# Reshaping a nanobody against a DUF1214 protein

The target is a DUF1214 domain-containing protein from Ruminococcus.

Target sequence: MIQDSAYVVAAADDSGAPLESRNRYRLHIPADGYPHASVFWSITLYGEPSKYLVPNPIGRFKINTYDLQDGSVEKNPDGSLDIFISADESEEELARKNWLPAPKTEEHFSLALRVYTPDEQTIRGEWEPPVLERI

Starting nanobody, numbered sequentially: EVQLVESGGGLVQAGGFLRLSCELRGSTVSKYGVAWFRQAPGKEREFVAGMSRSWGPAEFVKGRFTISRDNAKSTVYLQMSSLKPEDTAIYFCARAETPRFSFSESFYDYWGRGTQVTVSS

A model of the two together, with the target as the first chain:
Amino acid sequence: MIQDSAYVVAAADDSGAPLESRNRYRLHIPADGYPHASVFWSITLYGEPSKYLVPNPIGRFKINTYDLQDGSVEKNPDGSLDIFISADESEEELARKNWLPAPKTEEHFSLALRVYTPDEQTIRGEWEPPVLERI
Amino acid sequence: EVQLVESGGGLVQAGGFLRLSCELRGSTVSKYGVAWFRQAPGKEREFVAGMSRSWGPAEFVKGRFTISRDNAKSTVYLQMSSLKPEDTAIYFCARAETPRFSFSESFYDYWGRGTQVTVSS
Repeated sequence: MIQDSAYVVAAADDSGAPLESRNRYRLHIPADGYPHASVFWSITLYGEPSKYLVPNPIGRFKINTYDLQDGSVEKNPDGSLDIFISADESEEELARKNWLPAPKTEEHFSLALRVYTPDEQTIRGEWEPPVLERI
Repeated sequence: EVQLVESGGGLVQAGGFLRLSCELRGSTVSKYGVAWFRQAPGKEREFVAGMSRSWGPAEFVKGRFTISRDNAKSTVYLQMSSLKPEDTAIYFCARAETPRFSFSESFYDYWGRGTQVTVSS
């Protein structure tokens, strides 16, 4: 059996620019872009260069499959998901609920995506890492 | 016309190293998602490693294979270490039409002809 996991890091946005804590970002999963139901995925944010989890007022260090399932984050009406990354909390209701805090004490950060499946067939399905754009 | 040309394959002993190269002719590499896939005898083609501007390098086998690219040379690399007989396969380079990469082979629009890697026990 092939080991059924993938690990990938983002330290730049989709334009190729370094992820900077002072900027705001949108992490987007299209409505048809979710992994198969048997797949666990997790996206964790780390400060750079420290590689530490980011202390924050809401204690949120990651977004994963369970957060979507239990309603800790909210899908858009079309079924897509937007996660908002910023050092400061947004005034906008969705961005506040779907907030993944960036560091206040480090200029850069990275995201680590982990995908875990019970079999190799699921990894070969139609799936891709989320869209990551500066807003 | 976009053309992907793999090189660097060959016969290597278990525990050895290889570096595969994929030259993208008629294309830049920096704007697009890129990936390596492999196909062993009697098996379906499977994802090995991929990257985009934002995500990657991603690796299917943790710590052994690393994708990279040199934008100035329009070249994608696969650094292979601690090779095992199970890694014996034809290795293919692929490029998407979008700046994103995927674990799925159907996502990619351009493919090389492949380069054979054979790992002896």

All structures and binding outcomes here are computed predictions, not measurements.

## Round 1: G56I/R100K

The binder's Gly56, in CDR2, shares a backbone hydrogen bond with target Val9. In CDR3, Arg100 forms a salt bridge with target Glu128 and hydrogen-bonds to Pro129's backbone.

G56I/R100K is predicted to improve binding and is carried forward. Ile56 keeps the backbone bond, and Lys100 lies along target Glu126, Trp127 and Glu128. The pose shifts, and binder Arg53 takes over Arg100's polar contacts. This rearrangement may explain the gain, though neither change is isolated.

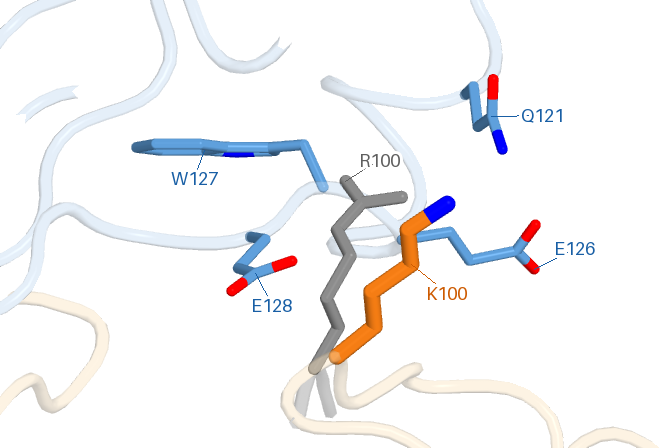
R100K near target Glu126, Trp127 and Glu128, with the old binder laid onto the new pose (old side chain gray, new orange, target blue). Only one of the repeated predictions is pictured each time, with dashes for its possible hydrogen bonds; only those that persist from model to model count as bonds in the text.

## Round 2: S102E/F107A

In CDR3, Ser102 hydrogen-bonds to target Glu126, and Phe107 rests against the same residue.

Introducing S102E/F107A sharply decreases predicted affinity, and no reliable complex emerges. Glu102 may be repelled by Glu126, while alanine gives up the ring's contact surface.

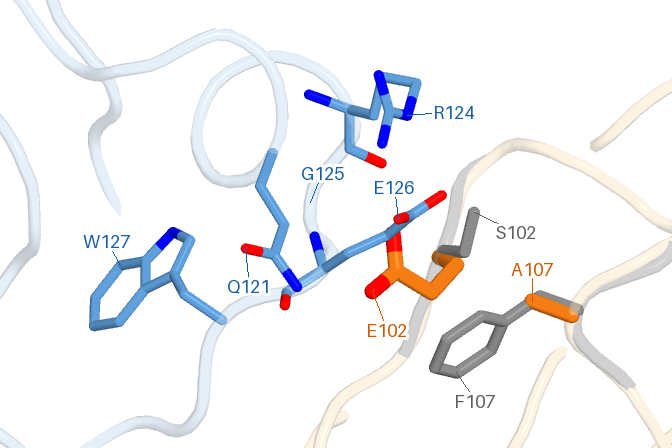
S102E/F107A laid onto the earlier pose, near target Arg124, Glu126 and Trp127.

## Round 3: S54L/K100R

The binder's Ser54, in CDR2, hydrogen-bonds to Asp14 and the Ala12 backbone in a target loop. Lys100 lies along target Glu126 to Glu128.

Applied to the best design so far, S54L/K100R strongly disfavors predicted binding. Arg100 keeps lysine's contacts, whereas Leu54 touches target Asp13 and Leu132 but makes no hydrogen bonds. The missing hydroxyl is a plausible cause.

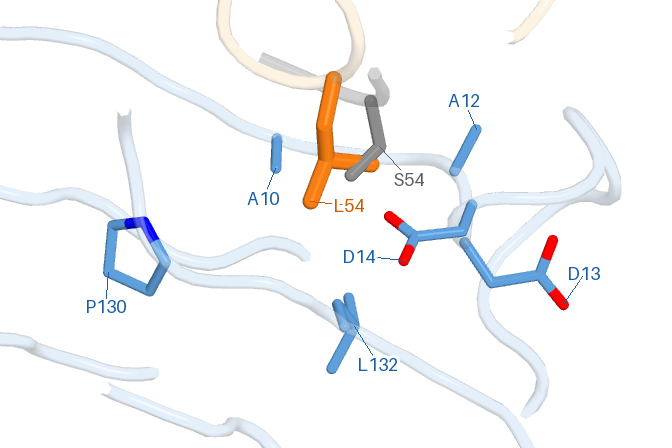
S54L near target Ala12, Asp13, Asp14 and Leu132.

## Round 4: W55L/A58G

The binder's Trp55 nestles among the target's Val8, Val9, Ala10, Leu27, Leu111, Leu113, Pro129 and Pro130, and hydrogen-bonds to Pro130's backbone. Ala58 pairs its backbone with target Tyr7.

W55L/A58G is predicted to weaken binding greatly, leaving the placement uncertain. Leucine probably underfills this hydrophobic pocket, and glycine may loosen the backbone pairing.

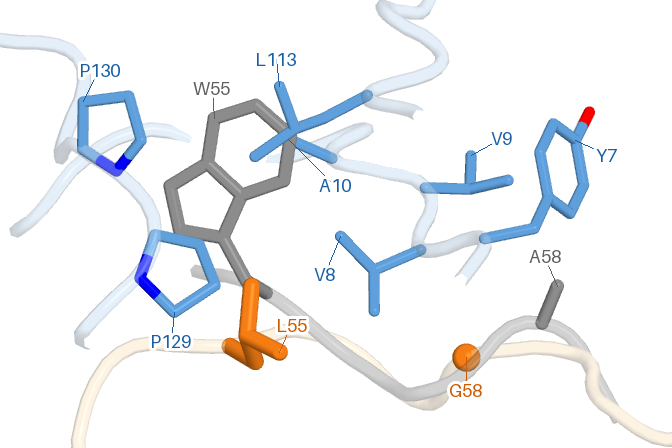
W55L/A58G near target Tyr7, Val8, Val9, Leu113 and Pro130.

## Round 5: S54H/P99K

Ser54 hydrogen-bonds to target Ala12 and Asp14, and Pro99, in CDR3, touches target Glu128.

Introducing S54H/P99K greatly lowers expected affinity, with no dependable model of the complex. Histidine may be too bulky for the serine's site, and losing proline may make CDR3 more flexible.

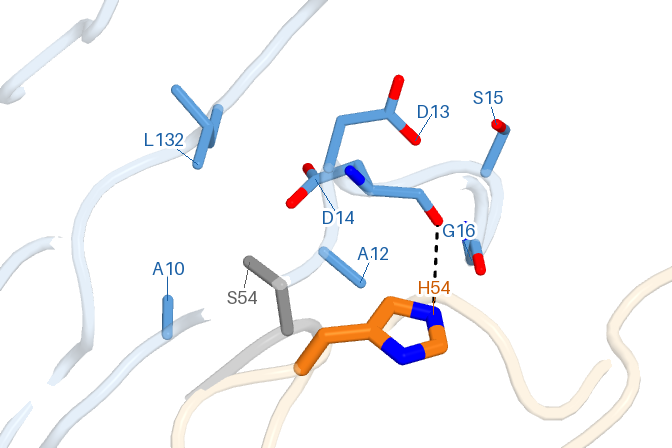
S54H near target Ala12, Asp13 and Asp14.

## Round 6: Y32H/S54T

Tyr32, in CDR1, has no consistent target contact. Ser54 again starts with its bonds to target Ala12 and Asp14.

Y32H/S54T disfavors binding in the model. His32 remains uninvolved, while Thr54 touches target Asp13 and Leu132 without serine's hydrogen bonds. Binder Arg53 also loses its links to target Glu128, Pro129 and Val131. These losses could explain the decline, but either change might cause them.

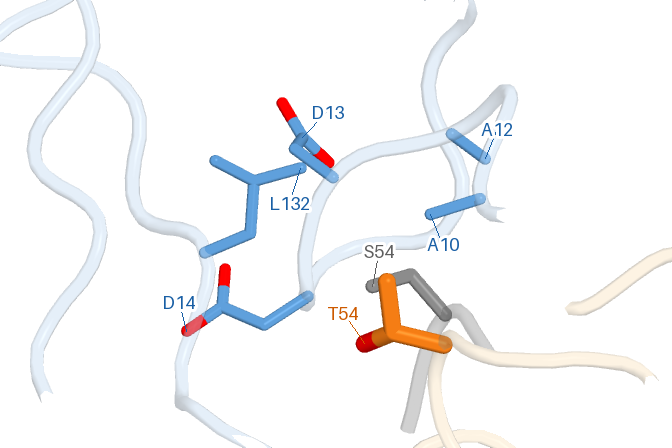
S54T near target Ala12, Asp13, Asp14 and Leu132.

## Round 7: S54T/F101G

Ser54 holds the target's Ala12 to Asp14 loop, while binder Phe101 shares a backbone hydrogen bond with target Glu126.

S54T/F101G is predicted to weaken binding severely, and the nanobody finds no convincing position. Glycine could still form a backbone bond, but its flexibility may unsettle CDR3.

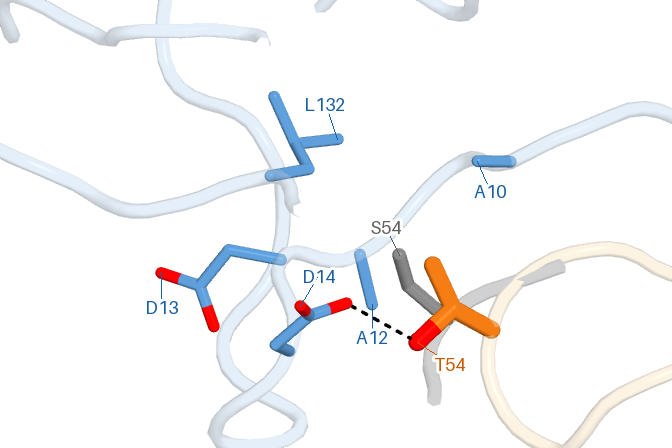
S54T beside target Ala10, Asp13, Asp14 and Leu132.

## Round 8: I56P/K100R

The binder's Ile56 pairs its backbone with target Val9, and Lys100 contacts target Glu126 to Glu128.

Introducing I56P/K100R sharply reduces computed affinity and yields no trustworthy complex. Proline lacks a backbone NH and restricts the chain, so it probably disrupts pairing with the target strand. Arginine's share is unresolved.

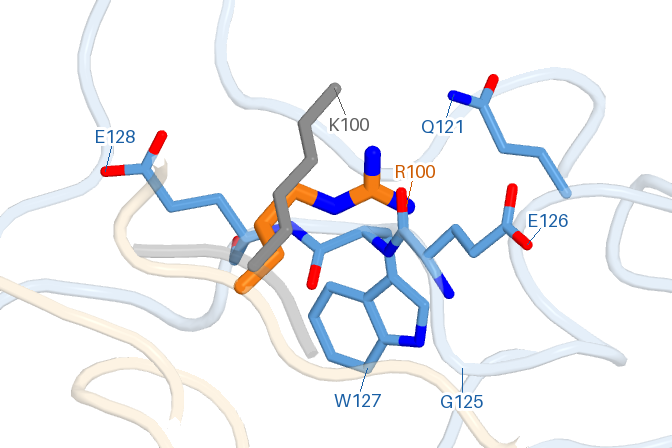
K100R laid onto the earlier pose, near target Glu126, Trp127 and Glu128.

## Round 9: R53Y/P99H

The binder's Arg53 forms a salt bridge with target Glu128, hydrogen-bonds to Pro129's backbone and touches Asp14 and Val131. Pro99 also meets Glu128.

R53Y/P99H strongly disfavors predicted binding, with no well-defined arrangement. Tyrosine removes a positive charge from acidic surroundings, and proline's rigidity is lost again. Either could matter.

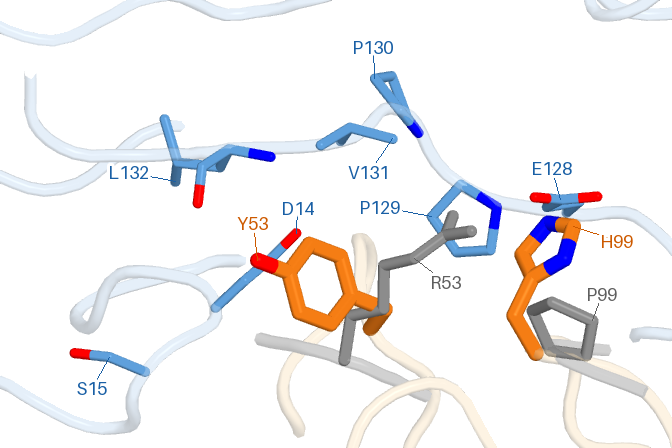
R53Y/P99H laid onto the earlier pose, near target Asp14, Glu128, Pro129 and Val131.

## Round 10: S52Y/S54T

In CDR2, Ser52 rests against target Pro129, and Ser54 hydrogen-bonds to target Ala12 and Asp14.

S52Y/S54T is predicted to improve binding and becomes the best design so far. Tyr52 only grazes Pro129, and binder Arg53 loses its Glu128 salt bridge. Thr54 now hydrogen-bonds to the target's Ala12 and Asp13 backbones and touches Leu132. Since S54T also appears in rounds 6 and 7, its value seems to depend on context. Tyr52 may help position it.

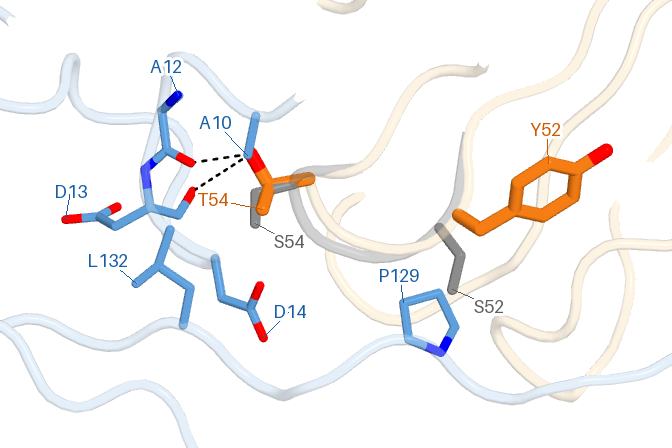
S52Y/S54T near target Ala12, Asp13, Pro129 and Leu132.

## Round 11: S30K/W55L

Ser30, in CDR1, brushes target Asp14, while Trp55 fills the hydrophobic pocket.

Introducing S30K/W55L greatly decreases modelled affinity, and no credible complex forms. W55L is shared with round 4, which suggests, without proving, that the pocket needs the large ring.

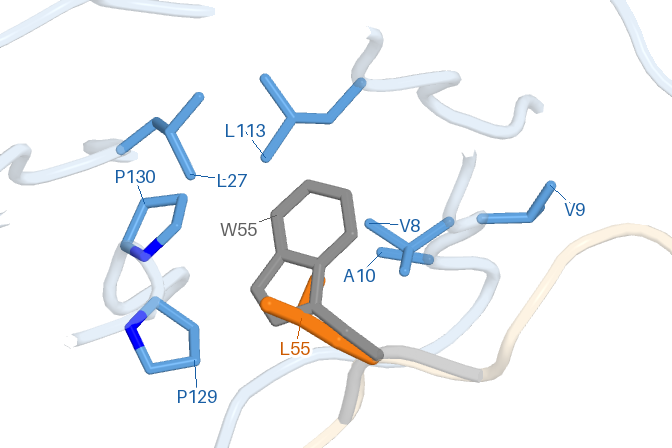
W55L among target Val8, Leu27, Leu113, Pro129 and Pro130.

## Round 12: Y52F/F101Q

The binder's Tyr52 lightly touches target Pro129. Phe101 now contacts target Arg124 and pairs its backbone with Trp127.

Y52F/F101Q is roughly neutral for predicted binding and is not kept. Phe52 still skims Pro129, and Gln101 makes backbone bonds with target Glu126 and Trp127. Binder Arg53 switches its salt bridge from target Asp14 to Glu128. Apparently neither the hydroxyl at 52 nor the ring at 101 is essential.

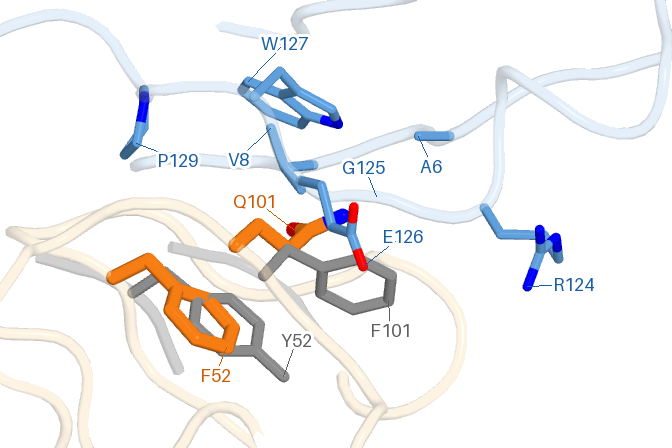
Y52F/F101Q near target Glu126, Trp127 and Pro129.

## Round 13: E59P/F101N

The binder's Glu59 makes no lasting target contact, while Phe101 meets target Arg124 and Trp127.

E59P/F101N is predicted to weaken binding and is dropped. Pro59 makes no steady contact either. Asn101 hydrogen-bonds to target Ile123's backbone instead of pairing with Trp127, and binder Phe103 leaves Arg124. CDR3 may sit less well, although proline could also strain CDR2.

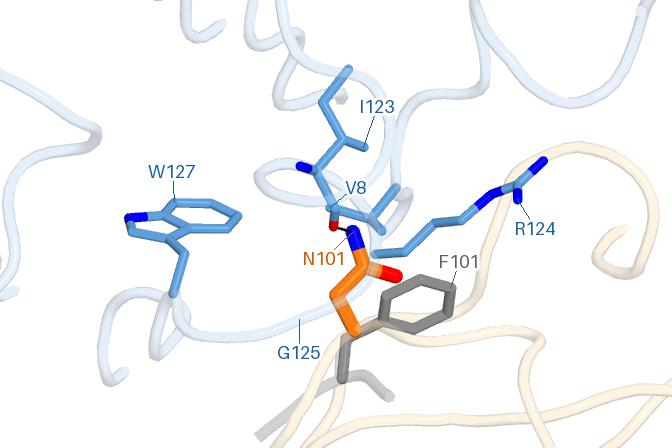
F101N near target Ile123, Arg124 and Trp127.

## Round 14: A58L/S102D

The binder's Ala58 touches target Tyr7 and pairs with its backbone. Ser102 now shares a backbone bond with target Gly125.

Introducing A58L/S102D increases predicted affinity, and both changes are kept. Leu58 preserves the Tyr7 contacts, while Asp102 only brushes target Arg124 and Gly125. Binder Val61 gains contact with target Val9, and Lys100 with Gly125 and Glu128. Leucine may cover Tyr7 better. Aspartate lies near a basic residue, whereas round 2 placed an acid where serine faced Glu126.

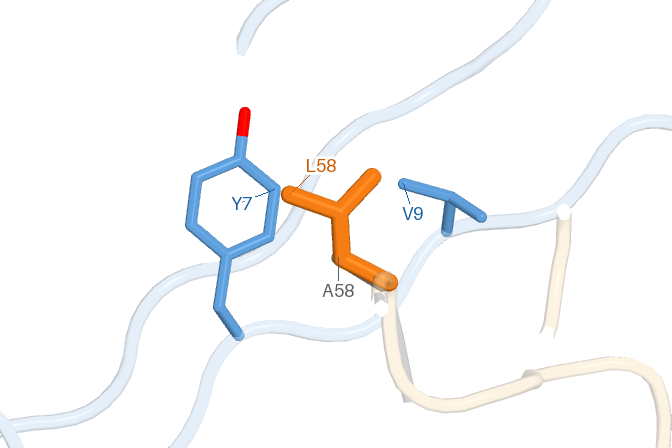
A58L beside target Tyr7 and Val9.

## Round 15: P57M/L58M

The binder's Pro57 rests on target Val8, and Leu58 lies against Tyr7.

P57M/L58M strongly disfavors binding in the prediction. Both methionines keep these contacts, but binder Thr54 trades its bonds to target Ala12 and Asp13 for one to Asp14, and Arg53 leaves Val131. Losing proline's rigidity may let CDR2 slip.

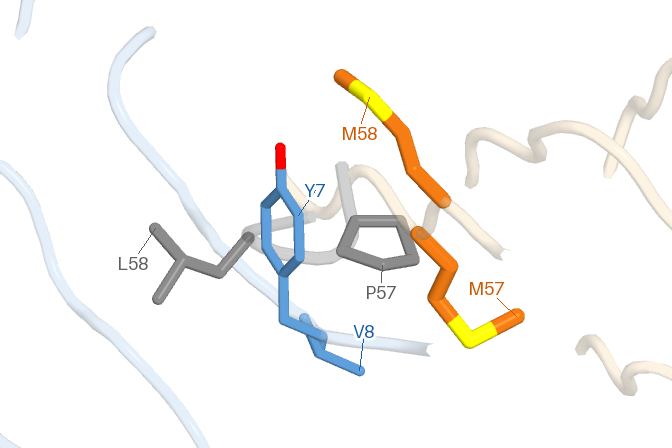
P57M/L58M near target Tyr7 and Val8, with the old binder laid onto the new pose.

## What the target wants

The best design comes from round 14 and carries S52Y/S54T/G56I/A58L/R100K/S102D. Its interface is confidently modelled, and its predicted binding is far better than the starting nanobody's.

Final sequence: EVQLVESGGGLVQAGGFLRLSCELRGSTVSKYGVAWFRQAPGKEREFVAGMYRTWIPLEFVKGRFTISRDNAKSTVYLQMSSLKPEDTAIYFCARAETPKFDFSESFYDYWGRGTQVTVSS

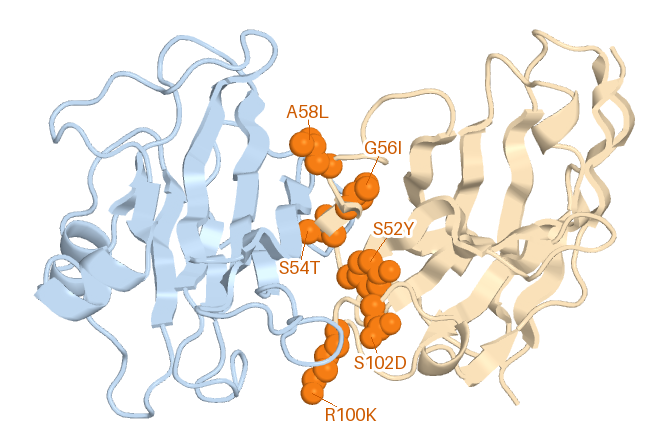
The final complex, with target pale blue, binder pale orange and changed side chains as orange spheres.

The predictions favor an interface centered on CDR2, with Trp55 filling the target's hydrophobic pocket. Binder positions 56 and 58 pair their backbones with target Val9 and Tyr7, and isoleucine and leucine suit them, with rigid Pro57 between. Position 54 favors a small hydroxyl side chain facing the target's Ala12 to Asp14 loop, here threonine accompanied by an aromatic residue at 52.

Positive side chains at binder positions 53 and 100 suit the acidic surroundings of target Asp14 and Glu128. In CDR3, Pro99 is worth retaining, and position 101 accepts phenylalanine or glutamine, both of which keep backbone bonds to the target.

Because changes come in pairs, the cautions are inferences. The predictions argue against shrinking Trp55, placing bulky residues at 54, putting proline at 56, replacing Pro57 or Pro99, introducing glycine at 58 or 101, and pointing an acid at target Glu126.